The target is muconolactone delta-isomerase from a bacterium of the Terrabacteria group, an enzyme of aromatic compound breakdown; the sequence may cover only one domain.

Target sequence: MKDFVVTITTTIPDGTDPAEVDRRRAAEHERAKELAASGHLYRIWRPAGEKRSIGIWRGEDERDLRENVLGTLPLWPWMHAEIVELEAHPNDPVLNQW

The starting binder is a nanobody: QVQLQESGGGLVQAGGSLRLSCTASGRTSSVYIMGWFRQAPGKEREFVATVWLTVDLTDYADSVKGRFTISRDNAKNTVYLQMNSLKPEDTAVYYCAAFKMAPLGSASKVDYWGQGTQVTVSS

Co-folded model of the target and the binder:
């Protein structure tokens, strides 16, 4: 699998019942656990003071990542994802065994 | 590919109940959501209900909330629609649907359709 930086902005439609948002967030949490266990979600953060997410995700290519990984998140219909494929950098501490 | 087979349709009196079943076969590992749409004569297919197969999330059209219940049996690759308190306006062909990606109740997002099963509710 290839590595990707994924930035996700979630926009909840105005007037959505807060209880429905909570149900979907709980299901999102459970799906994210499954995707972490399968090796598709490696790590995820929020930029400090911001409501979007930035994460390291894994898939075969960008299309596979959108359709078979990100697209299976319960909140996906409310998400906009920016995806950047990563490649090895010669100064990666892992590659240099630092 | 995924094949969907519905069963359980029929004729029932208003106020009665029916239970629809839909069994998925083929390459079902890419299917995460299953559900039901219905189409009355002269109308577009409309969303009825969905259930997620690996997480606890169900959704219903407002017109069926409290009367219909969707459930799943993953061991049998089957979802069920329990339809109670049926009304003549529930008369339609009911289509099983399967999704690879999270839908918003849109028929255009359905990846696989069943053949449909007729439900007729007499007054």

Numbering runs sequentially along each chain, without an antibody scheme. The target site joins a charged helical face, from E20 to E34, with a more hydrophobic stretch from R66 to W78. The binder's CDR2 loop lies mainly along the first, CDR3 meets the second, and CDR1 touches both.

All structures here come from a model, and their effects on binding are computed rather than measured. Each variant mutates the baseline, the best binder so far.

## Variant 1

What does M101S/L104V do in CDR3? The calculation strongly disfavors it. Binder M101 rests against target E67, G71 and W76, whereas serine reaches only G71, and valine loses L104's contact with target P77. New contacts, from binder W52 to L73 and A102 to W76, apparently cannot compensate for the shorter side chains.

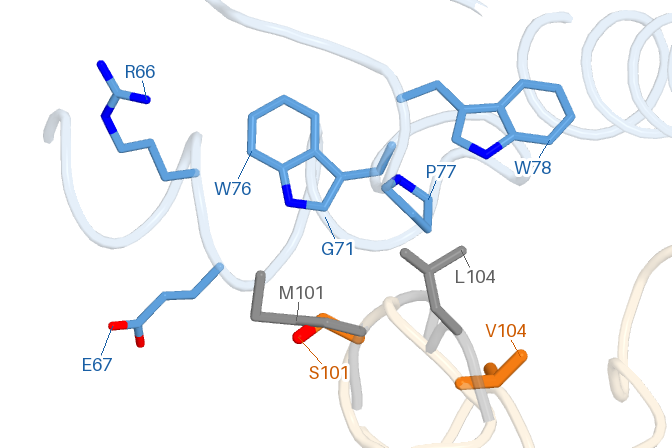
M101S/L104V near target E67, G71, W76 and P77, with old side chains gray, new ones orange and target residues blue. These views use one predicted model apiece and draw its polar contacts as dashes; a bond that most other predictions lack is treated as absent in the text.

## Variant 2

How does Y32K/T54N/A102K, spanning all three loops, fare? It is far less likely to bind, by the model, which cannot place it reliably. In the baseline, Y32 lies against target R31 and T72, T54 hydrogen-bonds to E34, and A102 touches P77 while bonding backbone to backbone with G71. Lysine may be too long for that close approach.

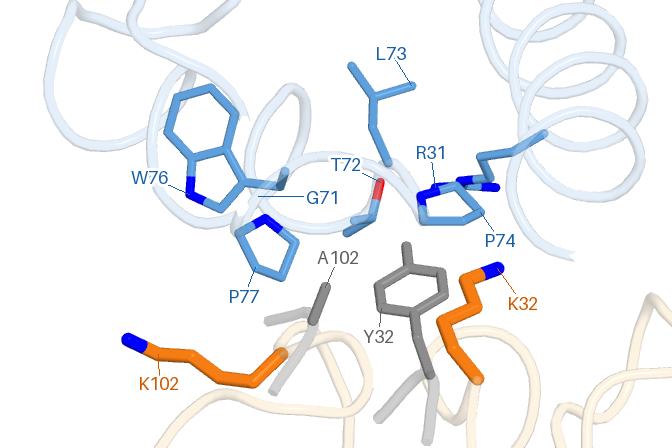
A102K and Y32K near target R31, G71, T72 and P77.

## Variant 3

What follows from Y32V/L57E in CDR1 and CDR2? The pair is predicted to be very harmful, and the binding position becomes uncertain. Valine offers target R31 and T72 less surface than tyrosine. Glutamate puts a charge where leucine covers target R24, A27 and P74, a plausibly poor trade despite the nearby arginine.

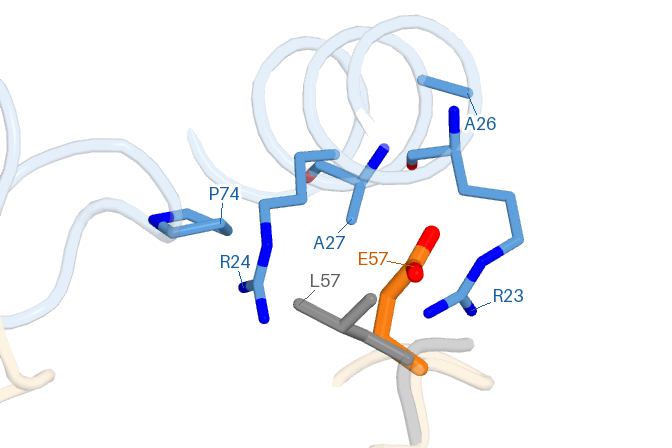
L57E, overlaid on the earlier pose, near target R24, A27 and P74.

## Variant 4

Where does Y32K/T54S/D56Y lead? The calculation favors it, and it becomes the baseline. Binder K32 keeps contact with target T72, though its positive charge sits near R31. S54 preserves the hydroxyl and the hydrogen bond to target E34, while Y56, like the aspartate before it, only grazes A27. These contacts do not explain the gain.

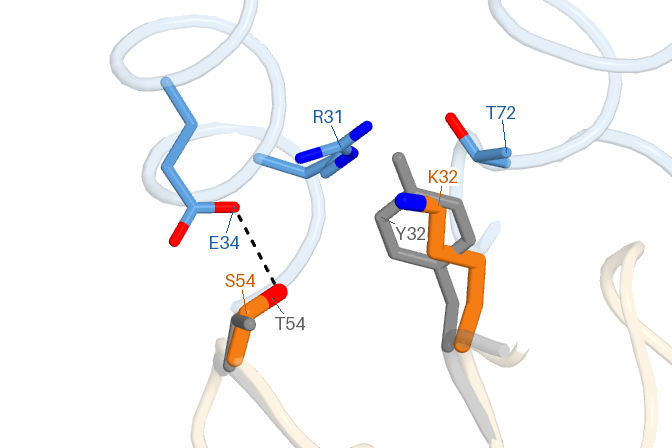
Y32K and T54S beside target R31, E34 and T72.

## Variant 5

What comes of K32N/V55I/D59N? The model finds binding much less likely and settles on no clear arrangement. Binder D59 forms salt bridges with target R23 and R24, and neutralizing it probably costs more than relieving its repulsion from E20 returns. Isoleucine also adds bulk where V55 meets target E30 and R31, and asparagine shortens the side chain facing T72.

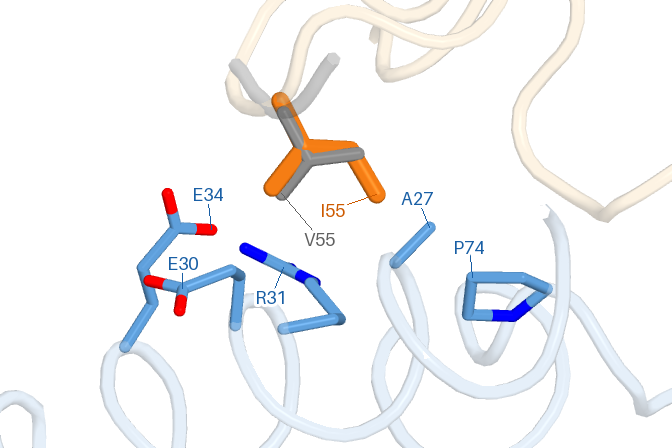
V55I near target E30 and R31.

## Variant 6

How does CDR2 respond to W52S/Y56N/T58D? This set is heavily disfavored by the calculation, with no dependable docking. Serine probably cannot replace the broad ring that W52 lays against target T72 and P74. The other losses are less obvious, since Y56 only brushes target A27 and T58 bonds to R23 through its backbone.

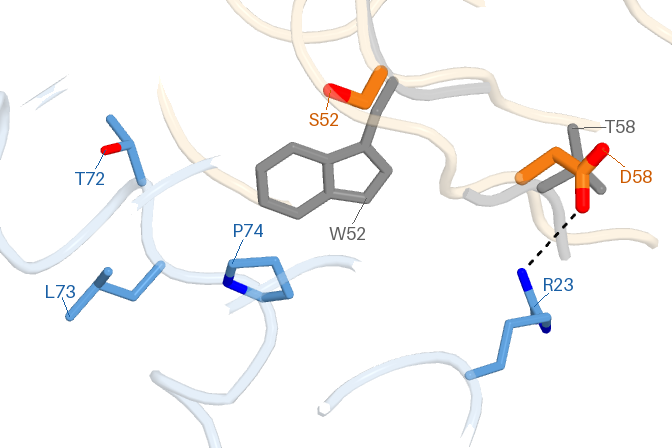
W52S and T58D near target R23, T72 and P74.

## Variant 7

What is the effect of V55S/L104H? The prediction is of substantial harm, and the complex is poorly defined. Both mutations make hydrophobic contacts polar: V55 lies against target E30 and R31, and L104 against P77. Charged residues have nonpolar stems, which may explain why valine suits its neighbors.

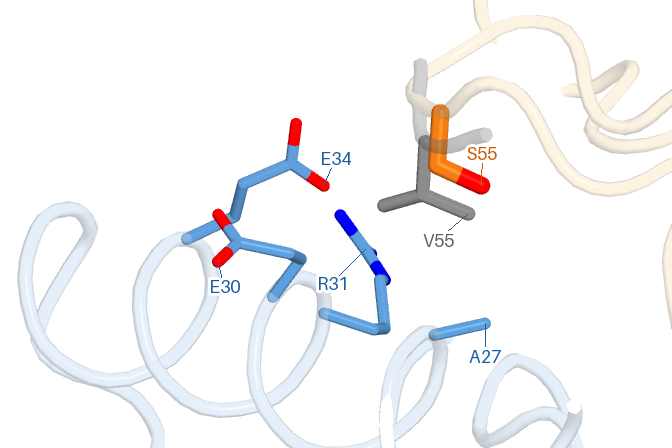
V55S, overlaid on the earlier pose, near target E30 and R31.

## Variant 8

And V55A/L57I/D111N? By the model, this variant is far less likely to bind, and its placement is doubtful. Alanine offers less surface to target E30 and R31, while isoleucine branches differently from the leucine touching A27 and P74, so shape may matter as well as hydrophobicity. D111, in CDR3, has no lasting target contact to lose.

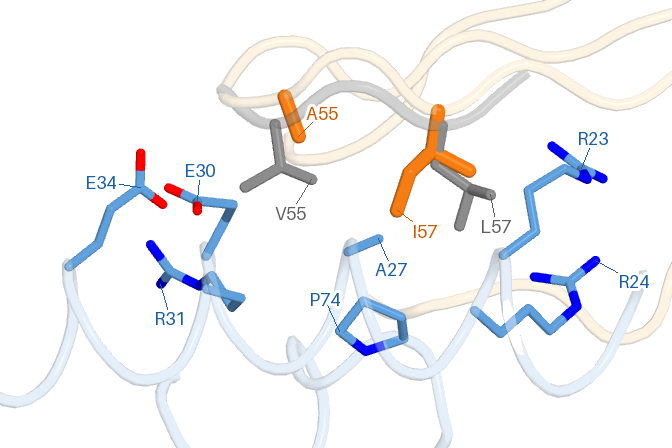
L57I and V55A, overlaid on the earlier pose, near target A27, E30, R31 and P74.

## Variant 9

What happens with T58I/P103I, in CDR2 and CDR3? It is predicted to be helpful and is carried forward into the baseline. I58 keeps the backbone hydrogen bond to target R23, and I103 lightly touches P77, where proline made no lasting contact.

In this baseline, binder Y56 also bonds through its backbone to target E30, A102 reaches P74, and L104 reaches W78. The loops may settle more closely, though neither mutation can be credited alone.

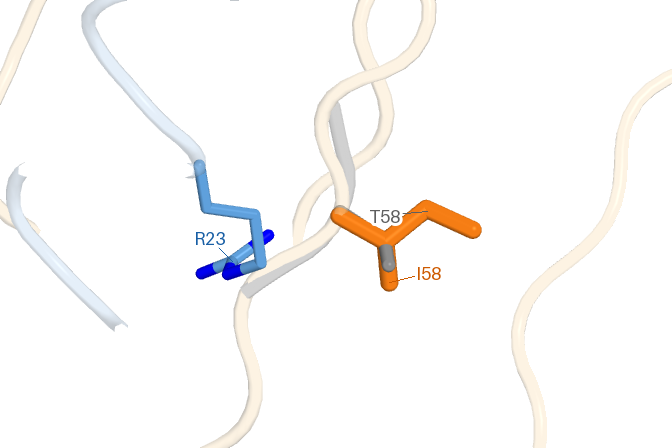
T58I beside target R23.

## Variant 10

How does Y56D/M101Y/I103N compare? The calculation disfavors it by a wide margin and yields no trustworthy complex. A rigid tyrosine may fit poorly where flexible M101 meets target E67, G71 and W76. Aspartate puts a negative charge near target E30, although the starting binder accommodates D56, and asparagine replaces the isoleucine brushing P77.

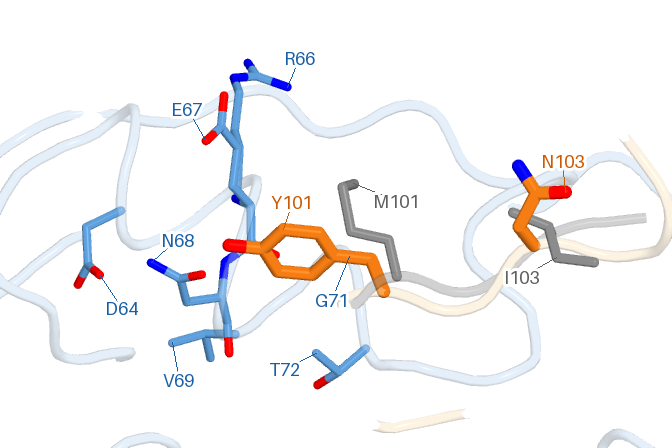
M101Y and I103N, overlaid on the earlier pose, near target E67, G71 and T72.

## Variant 11

What does the model make of S54T/V55K in CDR2? Binding becomes much less likely, with no reliable orientation. Threonine at 54 already bonds to target E34 in the starting design, so suspicion falls on V55K. Lysine could pair with target E30, but it also brings length and positive charge beside R31.

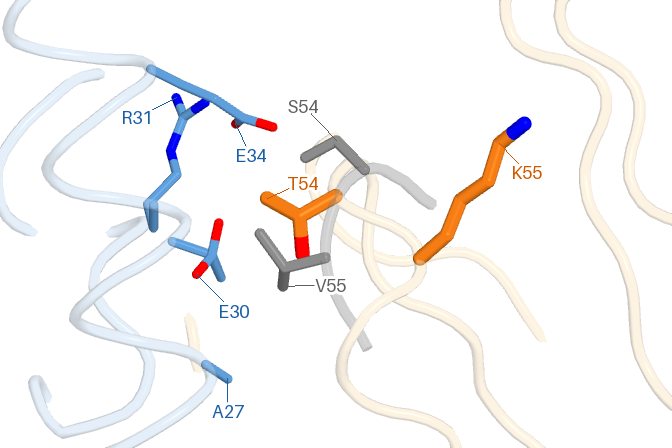
S54T/V55K near target E30, R31 and E34.

## Variant 12

What about W52Y/V55S? It is predicted to do considerable harm, leaving the interface unresolved. Tyrosine stays aromatic but offers target T72 and P74 a smaller ring, and serine again removes valine's nonpolar surface from E30 and R31. Either could be responsible.

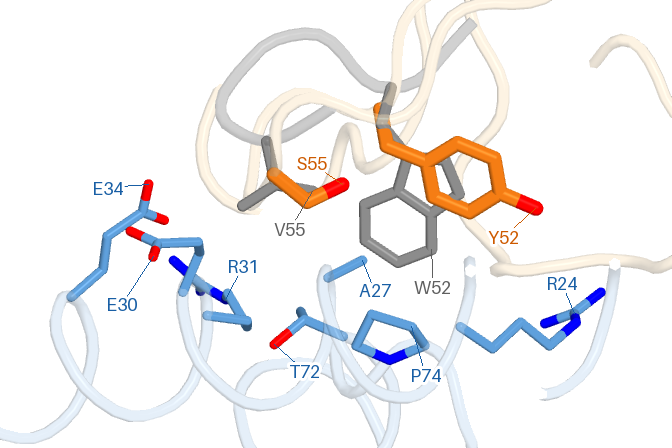
V55S and W52Y near target E30, R31, T72 and P74.

## Variant 13

How does I33Y/Y56D/M101Y turn out? The calculation strongly disfavors it and cannot position it with confidence. I33, in CDR1, makes no regular target contact, so its influence may be indirect. The other two mutations repeat those of variant 10, altering the residue bonded to target E30 and the one against E67, G71 and W76.

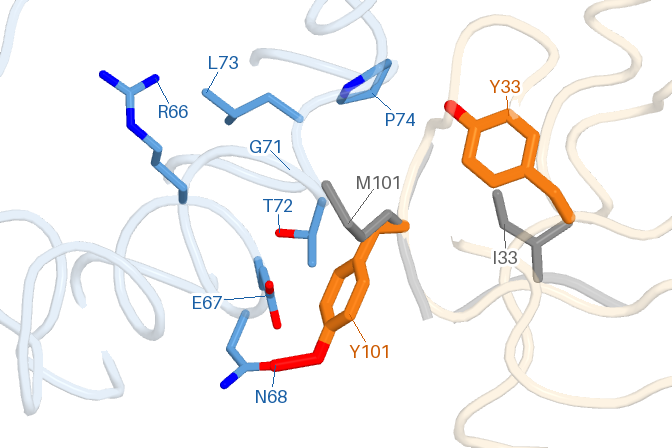
M101Y and I33Y near target E67, G71 and T72.

## Variant 14

Where does Y56G/A102P/L104R leave the binder? It is far less likely to bind, by the model, and no convincing fit emerges. Proline lacks a backbone NH and could disrupt A102's bond with target G71. Arginine brings charge to L104's hydrophobic contact with target P77 and W78, while glycine may loosen CDR2 near E30.

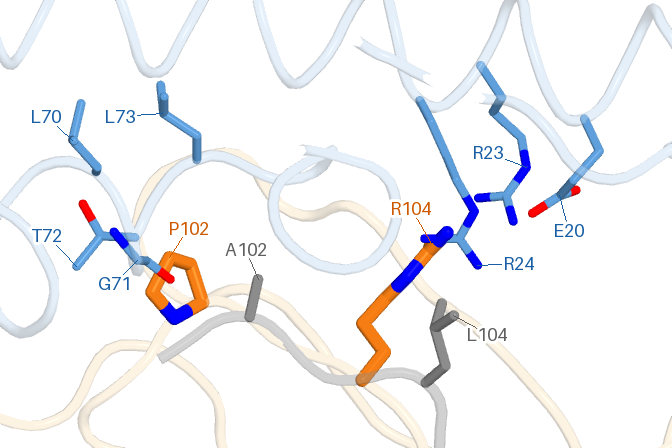
A102P and L104R, overlaid on the earlier pose, near target R23, R24, G71 and T72.

## Variant 15

What do two aromatics, K32F/M101Y, bring? The predicted harm is large, and the docking is uncertain. Phenylalanine removes the like-charge pairing with target R31 and resembles the original Y32, which the interface accommodates. That makes tyrosine in methionine's place, against target E67, G71 and W76, the likelier problem.

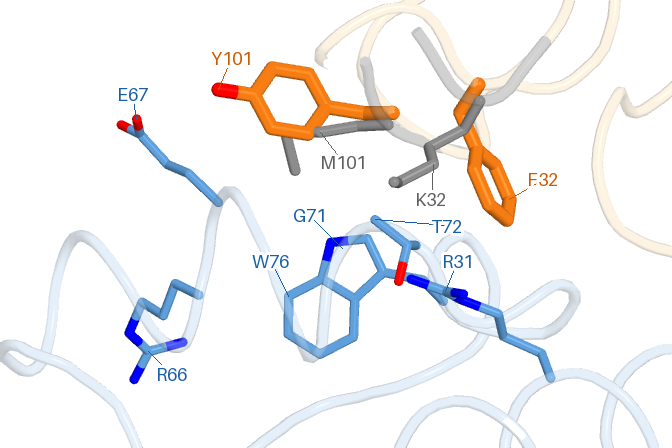
M101Y and K32F near target R31, E67, G71, T72 and W76.

## Variant 16

How is S54P/V55T/M101Y judged? It is sharply disfavored by the calculation, without a well-defined complex. Proline removes the hydroxyl available to target E34, and threonine adds polarity against E30 and R31. M101Y appears again, but never alone, so its share remains unknown.

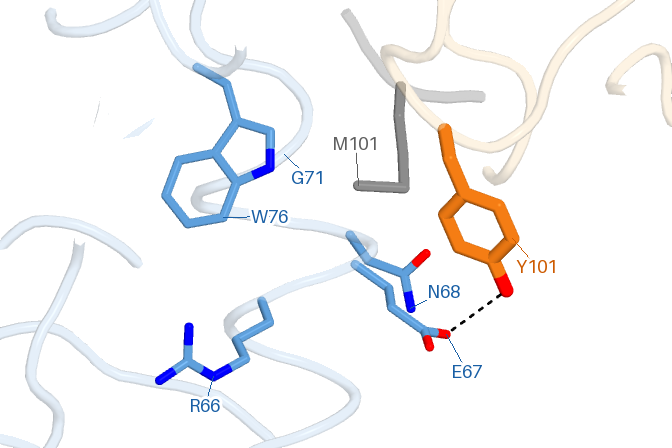
M101Y near target E67, G71 and W76.

## Variant 17

What results from Y56L/L57F/I58V in CDR2? The model rates binding much less likely and offers no secure placement. Positions 56 and 58 bond to target E30 and R23 through backbone atoms that the new residues retain. Phenylalanine may instead crowd the spot where L57 fits against target R23, R24, A27 and P74.

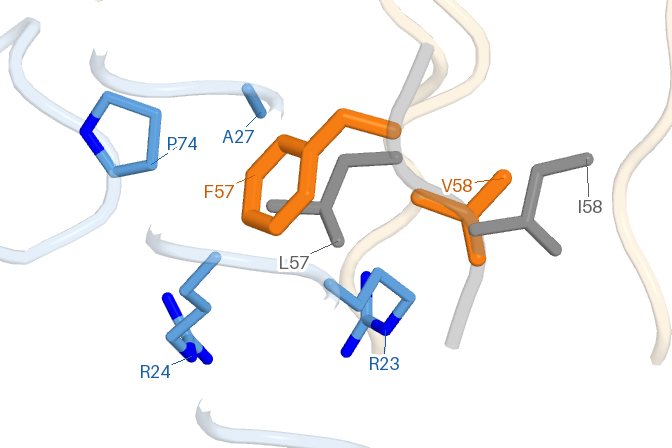
L57F and I58V near target R23, R24, A27 and P74.

## What the target wants

The best design overall is variant 9, carrying Y32K/T54S/D56Y/T58I/P103I. It is predicted to bind better than the start, and its modelled interface is confident.

Final sequence: QVQLQESGGGLVQAGGSLRLSCTASGRTSSVKIMGWFRQAPGKEREFVATVWLSVYLIDYADSVKGRFTISRDNAKNTVYLQMNSLKPEDTAVYYCAAFKMAILGSASKVDYWGQGTQVTVSS

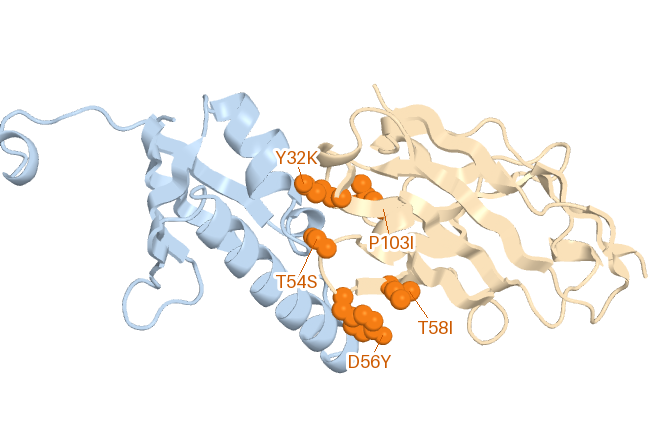
The whole final complex, with the target pale blue, the binder pale orange and side chains that differ from the start as orange spheres.

The predictions favor preserving the hydrophobic contacts, though every variant combines mutations and single-position preferences are therefore inferences. In CDR2, these are the large ring of W52 against target T72 and P74, compact V55 against E30 and R31, and L57 against R23, R24, A27 and P74. In CDR3, they are flexible M101 against target E67, G71 and W76, small A102 bonding to the G71 backbone, and L104 against P77 and W78.

Around them, the model favors a small hydroxyl residue at binder position 54 for target E34, and an acid at 59 for R23 and R24. There is more latitude at binder positions 32, 56, 58 and 103, where the favored combination is lysine, tyrosine and two isoleucines. The predictions argue against shrinking, enlarging or adding charge to the main hydrophobic residues, and against prolines where the binder hydrogen-bonds to the target.